The target is a DUF4258 domain-containing protein from an unclassified Emticicia.

Target sequence, possibly a single domain of the protein: MKKPHKTMITVEEQIDQLTEGDEIIVTSKPIPVYQTQPLPEQGRFLQHRFTESDKHPLWIEIIQPRGNRKITMTFPIANIQAITIIE

Starting nanobody, numbered sequentially along the chain: QVQLVESGGGLVQAGGSLKVSCAASGRTVSKYALAWFRQAPGKEREFVSGIDFDGNTEYADSVKGRFTISRDNTKNTVSLQMDSLKPEDTAVYYCAAAVVLSDSLSRESEYDYWGQGTQVTVSS

Modelled complex:
């Protein structure tokens, strides 16, 4: 079995366990003012980001290849509905 | 963050063989594309060999058939076996790692993490 057990962890706990290079899909919460949900974004997890005064992360970054360039995308953790880890 | 440390450099006579290794710490090498670059005195750093996330390999034309790159996920290393060495192979050899590739293994700008290098000297 590649997965040990059915997980009961929160999205925030799942995010805390990410390490650089993990392939993930980030699903953002709907944007009420536009009455739409952003398309999921796939990339490799790069890092957690913190403020100078905060000891827990407030954002995550992923990196995607785009043509011959690399695009870093930043997601406020509060706006994340789900994380899918691609094994 | 991954930290890379090269070892195995030294002095060898032309026609000889040498293996350089790069140990990774902090992260597993399987999460990265990995490459060896080298820089001879007075020259720009150049691509030698690379191995991508799927194990596909690339070699500079000047080393094809003589050098072999390999990755060992158990030892958390990437290695370069160098056979039939020539004086023009004399250089500092650097290990490098990339989280994602946007173009090719051979582009220096793809790599975000670098070791400090190991000297290889081939005497005639």
């Amino acid at each position: 079995m590649k997965k040990p057990h059915k997980t009961m962890i929160t999205v925030e706990e799942q995010i805390d366990q990410l390490t650089e290079g993990d392939e993930i899909i980030v699903t953002s919460k709907p944007i009420p003012v536009y009455q739409t949900q952003p398309l999921p974004e796939q990339g490799r997890f790069l890092q957690h980001r913190f403020t100078e005064s905060d000891k827990h992360p407030l954002w995550i970054e992923i990196i995607q290849p785009r043509g011959n360039r690399k695009i870093t995308m930043t997601f406020p953790i509060a706006n994340i509905q789900a994380i899918t880890i691609i094994e | 963050q991954v930290q890379l440390v090269e070892s195995g450099g030294g002095l060898v006579q032309a026609g000889g063989s040498l293996k350089v290794s790069c140990a990774a710490s902090g992260r597993t090498v399987s999460k990265y594309a990995l490459a060896w670059f080298r820089q001879a005195p007075g020259k720009e750093r150049e691509f030698v060999s690379g191995i991508d996330f799927d194990g596909n390999t690339e070699y500079a034309d000047s080393v094809k058939g003589r050098f072999t790159i390999s990755r060992d996920n158990t030892k958390n290393t990437v290695s370069l076996q160098m056979d039939s060495l020539k004086p023009e192979d004399t250089a500092v050899y650097y290990c490098a790692a990339a989280v994602v590739l946007s173009d090719s293994l051979s582009r220096e700008s793809e790599y975000d993490y670098w070791g400090q290098g190991t000297q290889v000297t081939v005497s005639s």

All structures here were modeled, and every statement about binding is a prediction drawn from the modeled interface rather than a measurement.

The first round made the substitution R27N in the binder's CDR1, and predicted affinity rose sharply. The arginine had only grazed the target's T19 and E20, whereas the asparagine formed a hydrogen bond with the E20 backbone. A short amide probably suited that spot better than a long, flexible, charged side chain. Although the binder's D103 lost its packing against the target's N68, this design became the running best.

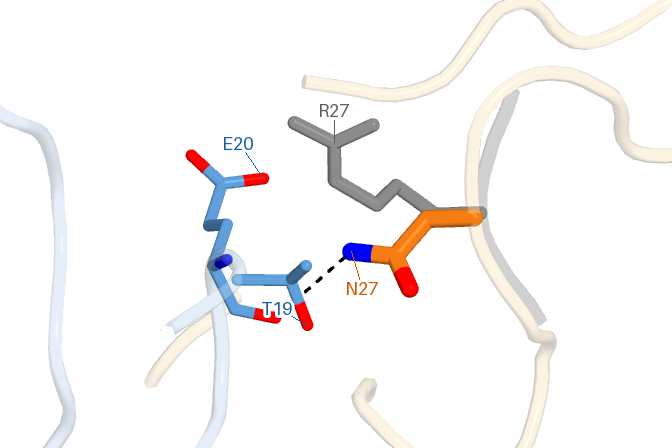
R27N beside the target's T19 and E20, with the old side chain in gray, the new one in orange and target residues in blue. Throughout, dashed lines are the polar contacts of just the one model drawn; the discussion ignores those that don't recur across predictions.

Round two combined Y32W/S109N, and computed binding went far down. In CDR1, Y32 had rested against the target's E20 and hydrogen-bonded to it, while S109 in CDR3 had no lasting contact with the target. The variant could not be placed reliably. Tryptophan is bulkier and lacks tyrosine's hydroxyl, which makes it a plausible cause, but S109N may have contributed.

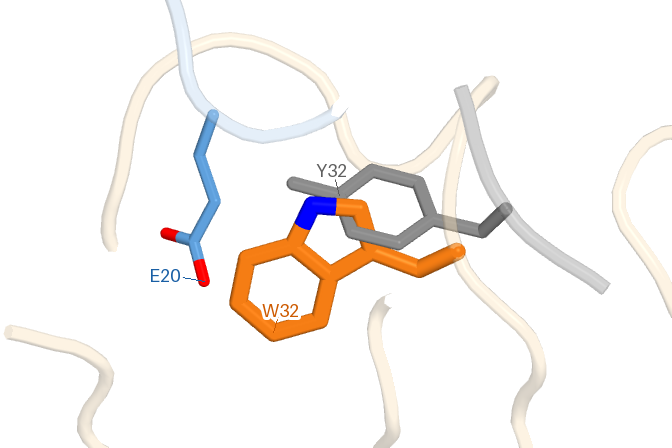
Y32W near the target's E20.

With V99F/Y113H, both in CDR3, round three gave a much poorer predicted binder. V99 had lain against the target's E20, R44 and L46. Phenylalanine kept these, reached G21 and I63, and made a backbone hydrogen bond to R44, while H113 preserved the tyrosine's hydrogen bond and packing with E20.

Elsewhere, the binder's K31 gained a hydrogen bond to the E20 backbone and V100 reached R44, but F53 lost R44 and S102 lost its packing with the target's P65 and K70. The larger ring at 99 may have won its contacts by displacing other parts of the binder.

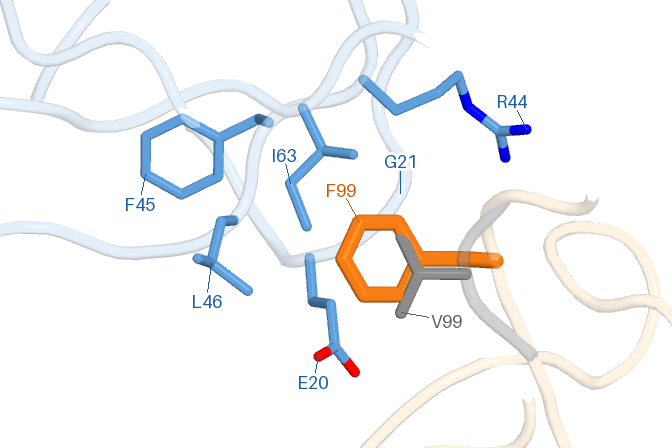
V99F among the target's E20, G21, R44, F45, L46 and I63.

Predicted affinity fell steeply in round four, with Y32W/V99F. Both substitutions enlarged binder side chains that had touched the target's E20, and no dependable model of the complex emerged. Crowding around that glutamate was a reasonable interpretation, though the pair could not show which substitution was responsible.

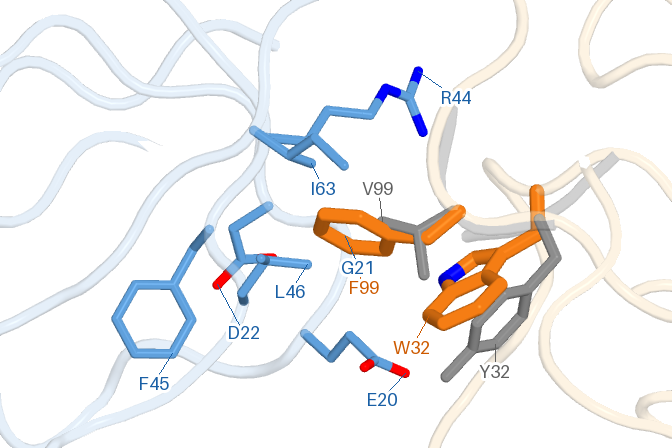
Y32W/V99F laid onto the earlier design's pose, with the target's E20, G21, D22, R44, F45, L46 and I63.

Round five tried V99I alone, and predicted affinity held about level. Isoleucine, branched like valine and one carbon larger, stayed against the target's E20 but no longer touched R44 or L46. That suggested those contacts mattered little at this position. With nothing gained, the running best kept its valine.

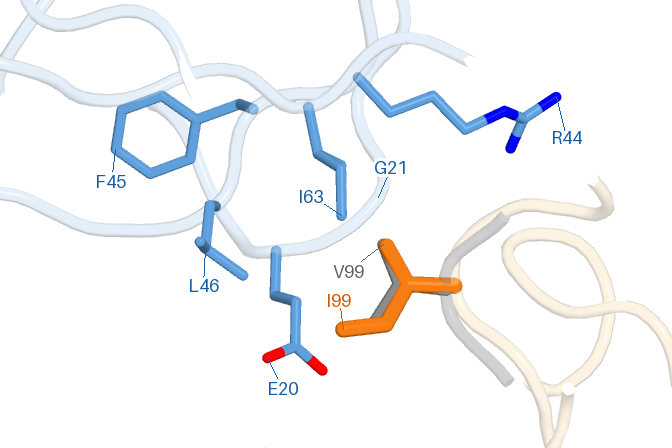
V99I with the target's E20, G21, R44, F45, L46 and I63.

F53K/Y113E, in round six, decreased predicted affinity greatly. F53 in CDR2 had leaned on the target's R44, and Y113 had hydrogen-bonded to and lain against its E20. The variant's position on the target was uncertain, but each substitution traded an aromatic ring for a charge matching its former partner's: lysine by arginine, glutamate by glutamate. Repulsion or lost packing at either site could have been responsible.

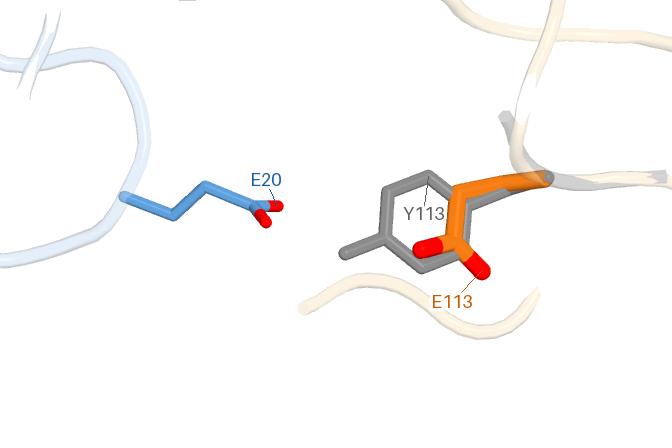
Y113E laid onto the earlier design's pose, near the target's E20.

Round seven tested V99F by itself, and computed binding dropped a long way. Where valine had fitted against the target's E20, R44 and L46, phenylalanine left the complex without a trustworthy arrangement. This substitution was therefore enough to cause a large loss without its partners from rounds three and four. Since isoleucine was tolerated, the position seemed to accept a modest aliphatic side chain but not this ring.

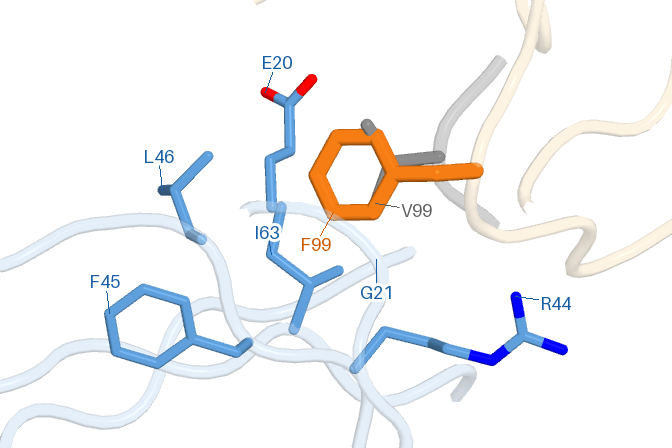
V99F shown against the target's E20, G21, R44, F45, L46 and I63.

In round eight, F53W/S102A made a better predicted binder. Tryptophan kept the CDR2 contact with the target's R44, and its broad, electron-rich ring is generally a good partner for arginine. In CDR3, alanine stayed against the target's N68, R69 and K70, giving up serine's contact with P65 and its hydrogen bond to the N68 backbone.

The binder's K31 gained packing with the target's D22 but lost its backbone hydrogen bond to R44, and V100 exchanged P65 for R44. Closer packing around R44 may have outweighed the lost hydrogen bonds, although neither substitution could be credited alone. Both joined N27 in the new running best.

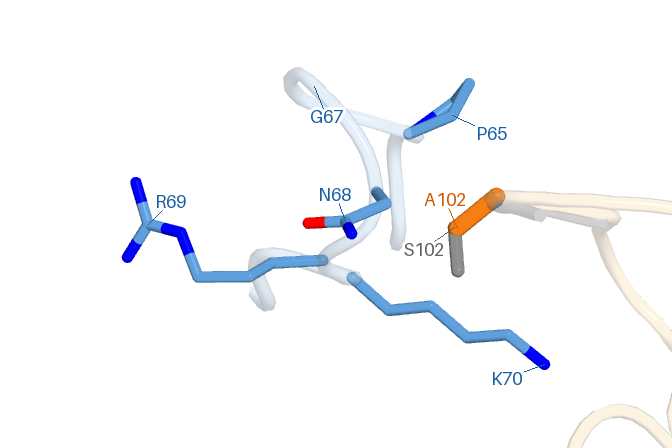
S102A beside the target's P65, G67, N68, R69 and K70.

Round nine brought K31T/Y113K and a large fall in predicted affinity. In the running best, K31 of CDR1 hydrogen-bonded to the target's T19, lay against G21 and D22, and formed a salt bridge with D22. Threonine is too short to do all that and carries no charge. Lysine at 113 might in principle have paired with the target's E20, but it removed the ring that had rested there. With no reliable complex to inspect, the two effects could not be separated.

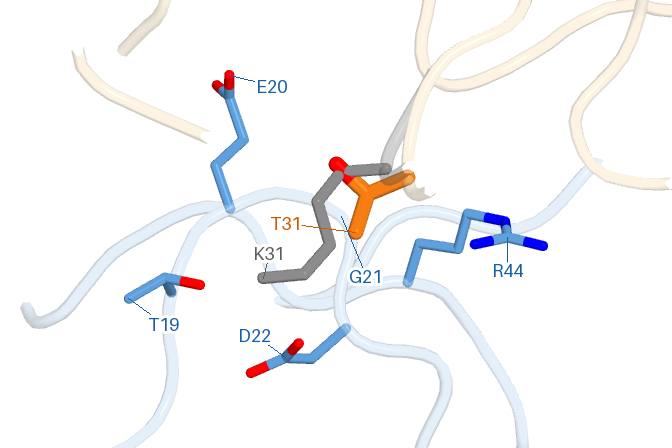
K31T laid onto the earlier design's pose, with the target's T19, E20, G21, D22 and R44.

The N27R/V100Y variant of round ten was a far poorer predicted binder. Restoring arginine undid the favorable substitution of round one and removed the asparagine that bonded to the target's E20 backbone. In CDR3, V100 had nestled against the target's R44, I63 and K70, with a backbone hydrogen bond to K70. Tyrosine may have been too large there, but the binding mode was unresolved and the reversion could have explained much of the loss.

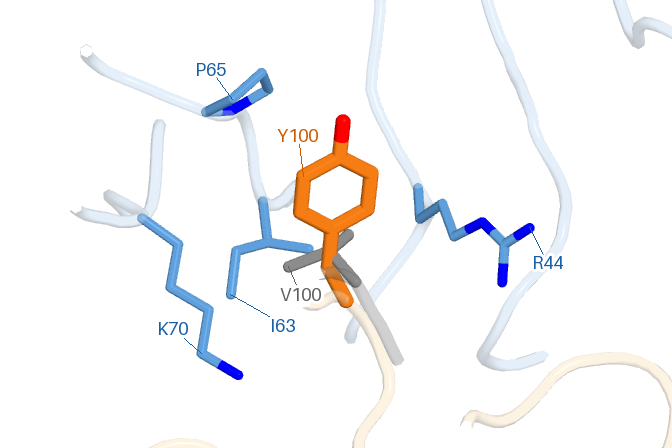
V100Y among the target's R44, I63, P65 and K70.

Computed binding went down heavily with K31T/W53L in round eleven. The binder again lost the lysine that paired with the target's D22, and leucine replaced the aromatic face that had met R44. Modeling did not settle on a convincing complex. Both K31T variants had now fared badly, which was consistent with an important salt bridge, though each carried a second substitution.

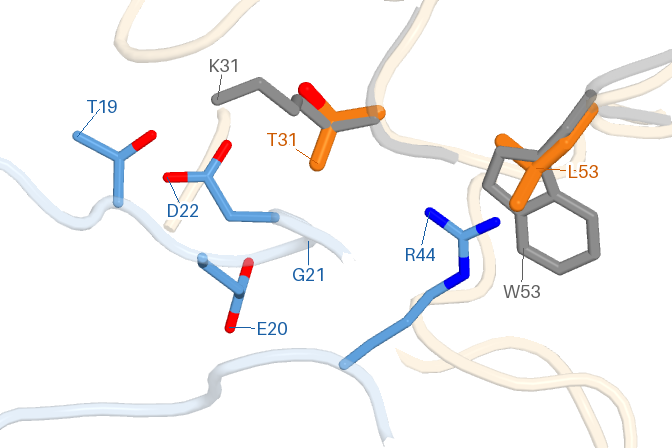
K31T/W53L laid onto the earlier design's pose, near the target's T19, E20, G21, D22 and R44.

Round twelve paired N27E/Y113H, and predicted affinity decreased sharply. Both original side chains had hydrogen-bonded to the target's E20, N27 through that residue's backbone. Glutamate at 27 would have put a negative charge near an acidic residue, and histidine offered a smaller ring than tyrosine. These remained possibilities only, because the variant's placement was unreliable.

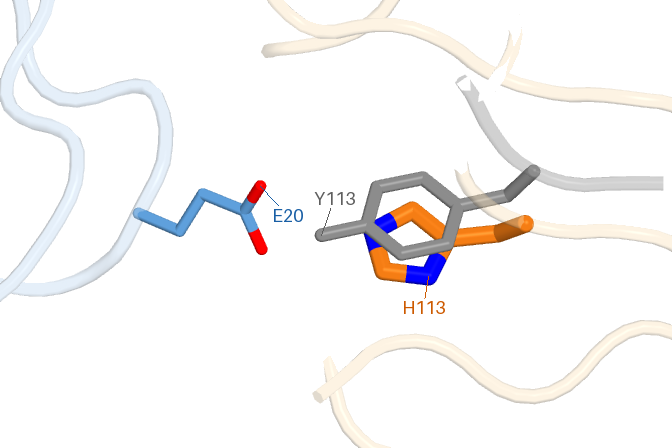
Y113H next to the target's E20.

For N27D/A102L, in round thirteen, the fall in predicted affinity was also large. Aspartate is almost the same shape as asparagine but lacks the amide that can donate a hydrogen bond to the target's E20 backbone. Leucine added bulk where alanine had sat against the target's N68, R69 and K70. Either could have disturbed the fit, and no well-defined complex was available to distinguish them.

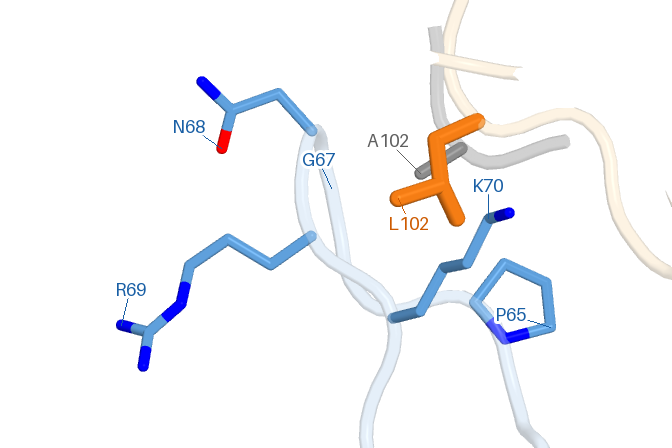
A102L with the target's P65, G67, N68, R69 and K70.

Y32N/D103E sent computed binding far down in round fourteen, leaving the bound arrangement in doubt. Asparagine can form hydrogen bonds but has neither the reach nor the flat surface that Y32 had presented to the target's E20. D103 in CDR3 had only brushed the target's N68 and kept its charge as glutamate, so losing the tyrosine seemed the likelier cause, though it was not isolated.

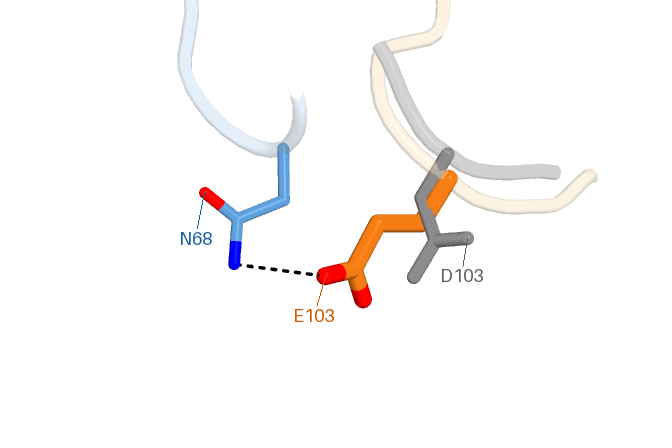
D103E near the target's N68.

In round fifteen, N27Q alone lowered predicted affinity greatly. Glutamine retained the hydrogen bond to the target's E20 backbone and added one to T19, so the contacts did not explain the result. Its extra methylene may have required a less favorable geometry. An added hydrogen bond in a model was evidently no guarantee of better predicted binding.

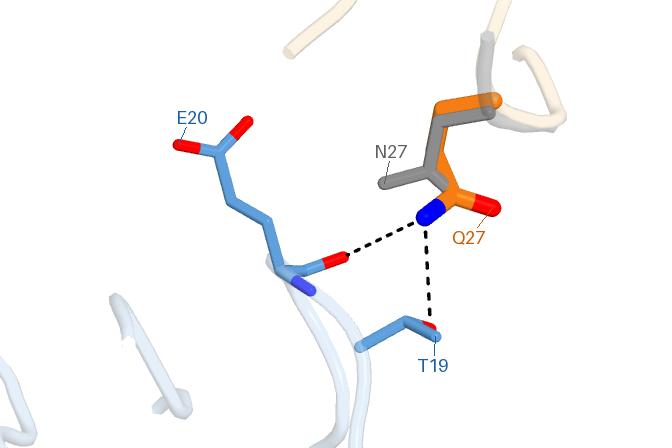
N27Q beside the target's T19 and E20.

Round sixteen made Y113A, which gave a much poorer predicted binder. The tyrosine's hydrogen bond and packing with the target's E20 disappeared, and alanine made no consistent contact in their place. The binder's K31 also stopped packing against the target's D22. As a lone substitution, this was the clearest sign that the Y113 side chain supported the interface.

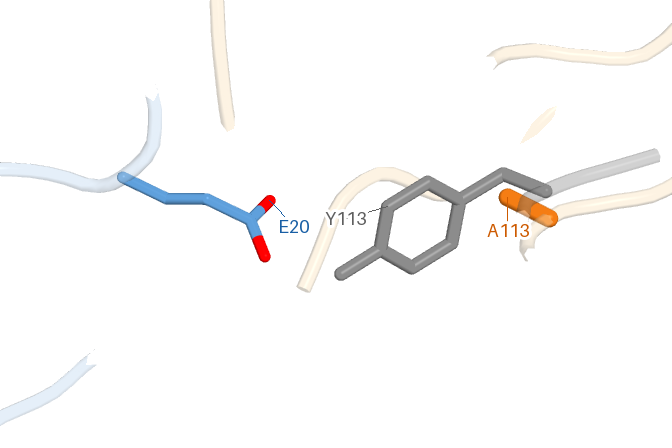
Y113A near the target's E20.

The best design overall was that of round eight, carrying R27N/F53W/S102A. It was a far better predicted binder than the starting nanobody, with a modeled interface of moderate confidence.

Its sequence: QVQLVESGGGLVQAGGSLKVSCAASGNTVSKYALAWFRQAPGKEREFVSGIDWDGNTEYADSVKGRFTISRDNTKNTVSLQMDSLKPEDTAVYYCAAAVVLADSLSRESEYDYWGQGTQVTVSS

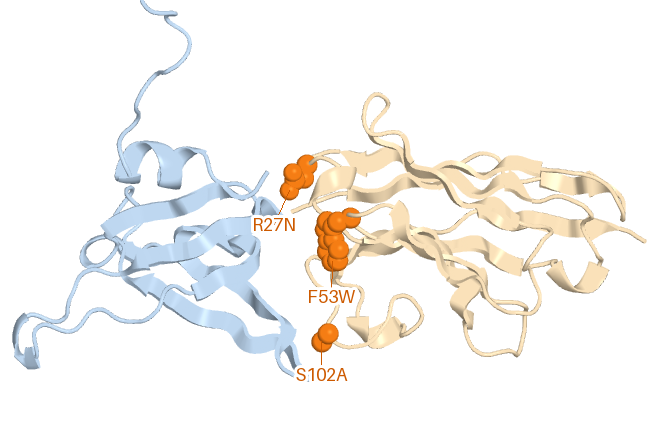
The whole final complex, with the target in pale blue, the binder in pale orange and the side chains that differ from the start as orange spheres.

The predictions favored a binder that surrounded the target's E20, with a short, neutral amide at 27 for its backbone, tyrosines at 32 and 113 for hydrogen bonding and packing, and valine or isoleucine at 99. Single substitutions supported the choices at 27, 99 and 113, while the case for Y32 rested on pairs.

The rest of the modeled interface matched the target's D22 with the binder's K31, and R44 with an aromatic ring at 53, tryptophan in the best design. Small side chains, V100 and A102, fitted the target surface around I63 and N68 to K70, while the binder's E110, never varied, formed a salt bridge with K70.

The predictions argued most directly against arginine or glutamine at 27, phenylalanine at 99 and alanine at 113. More tentatively, they disfavored acidic residues at 27, other replacements for either tyrosine, threonine at 31, nonaromatic residues at 53, and added bulk at 100 or 102.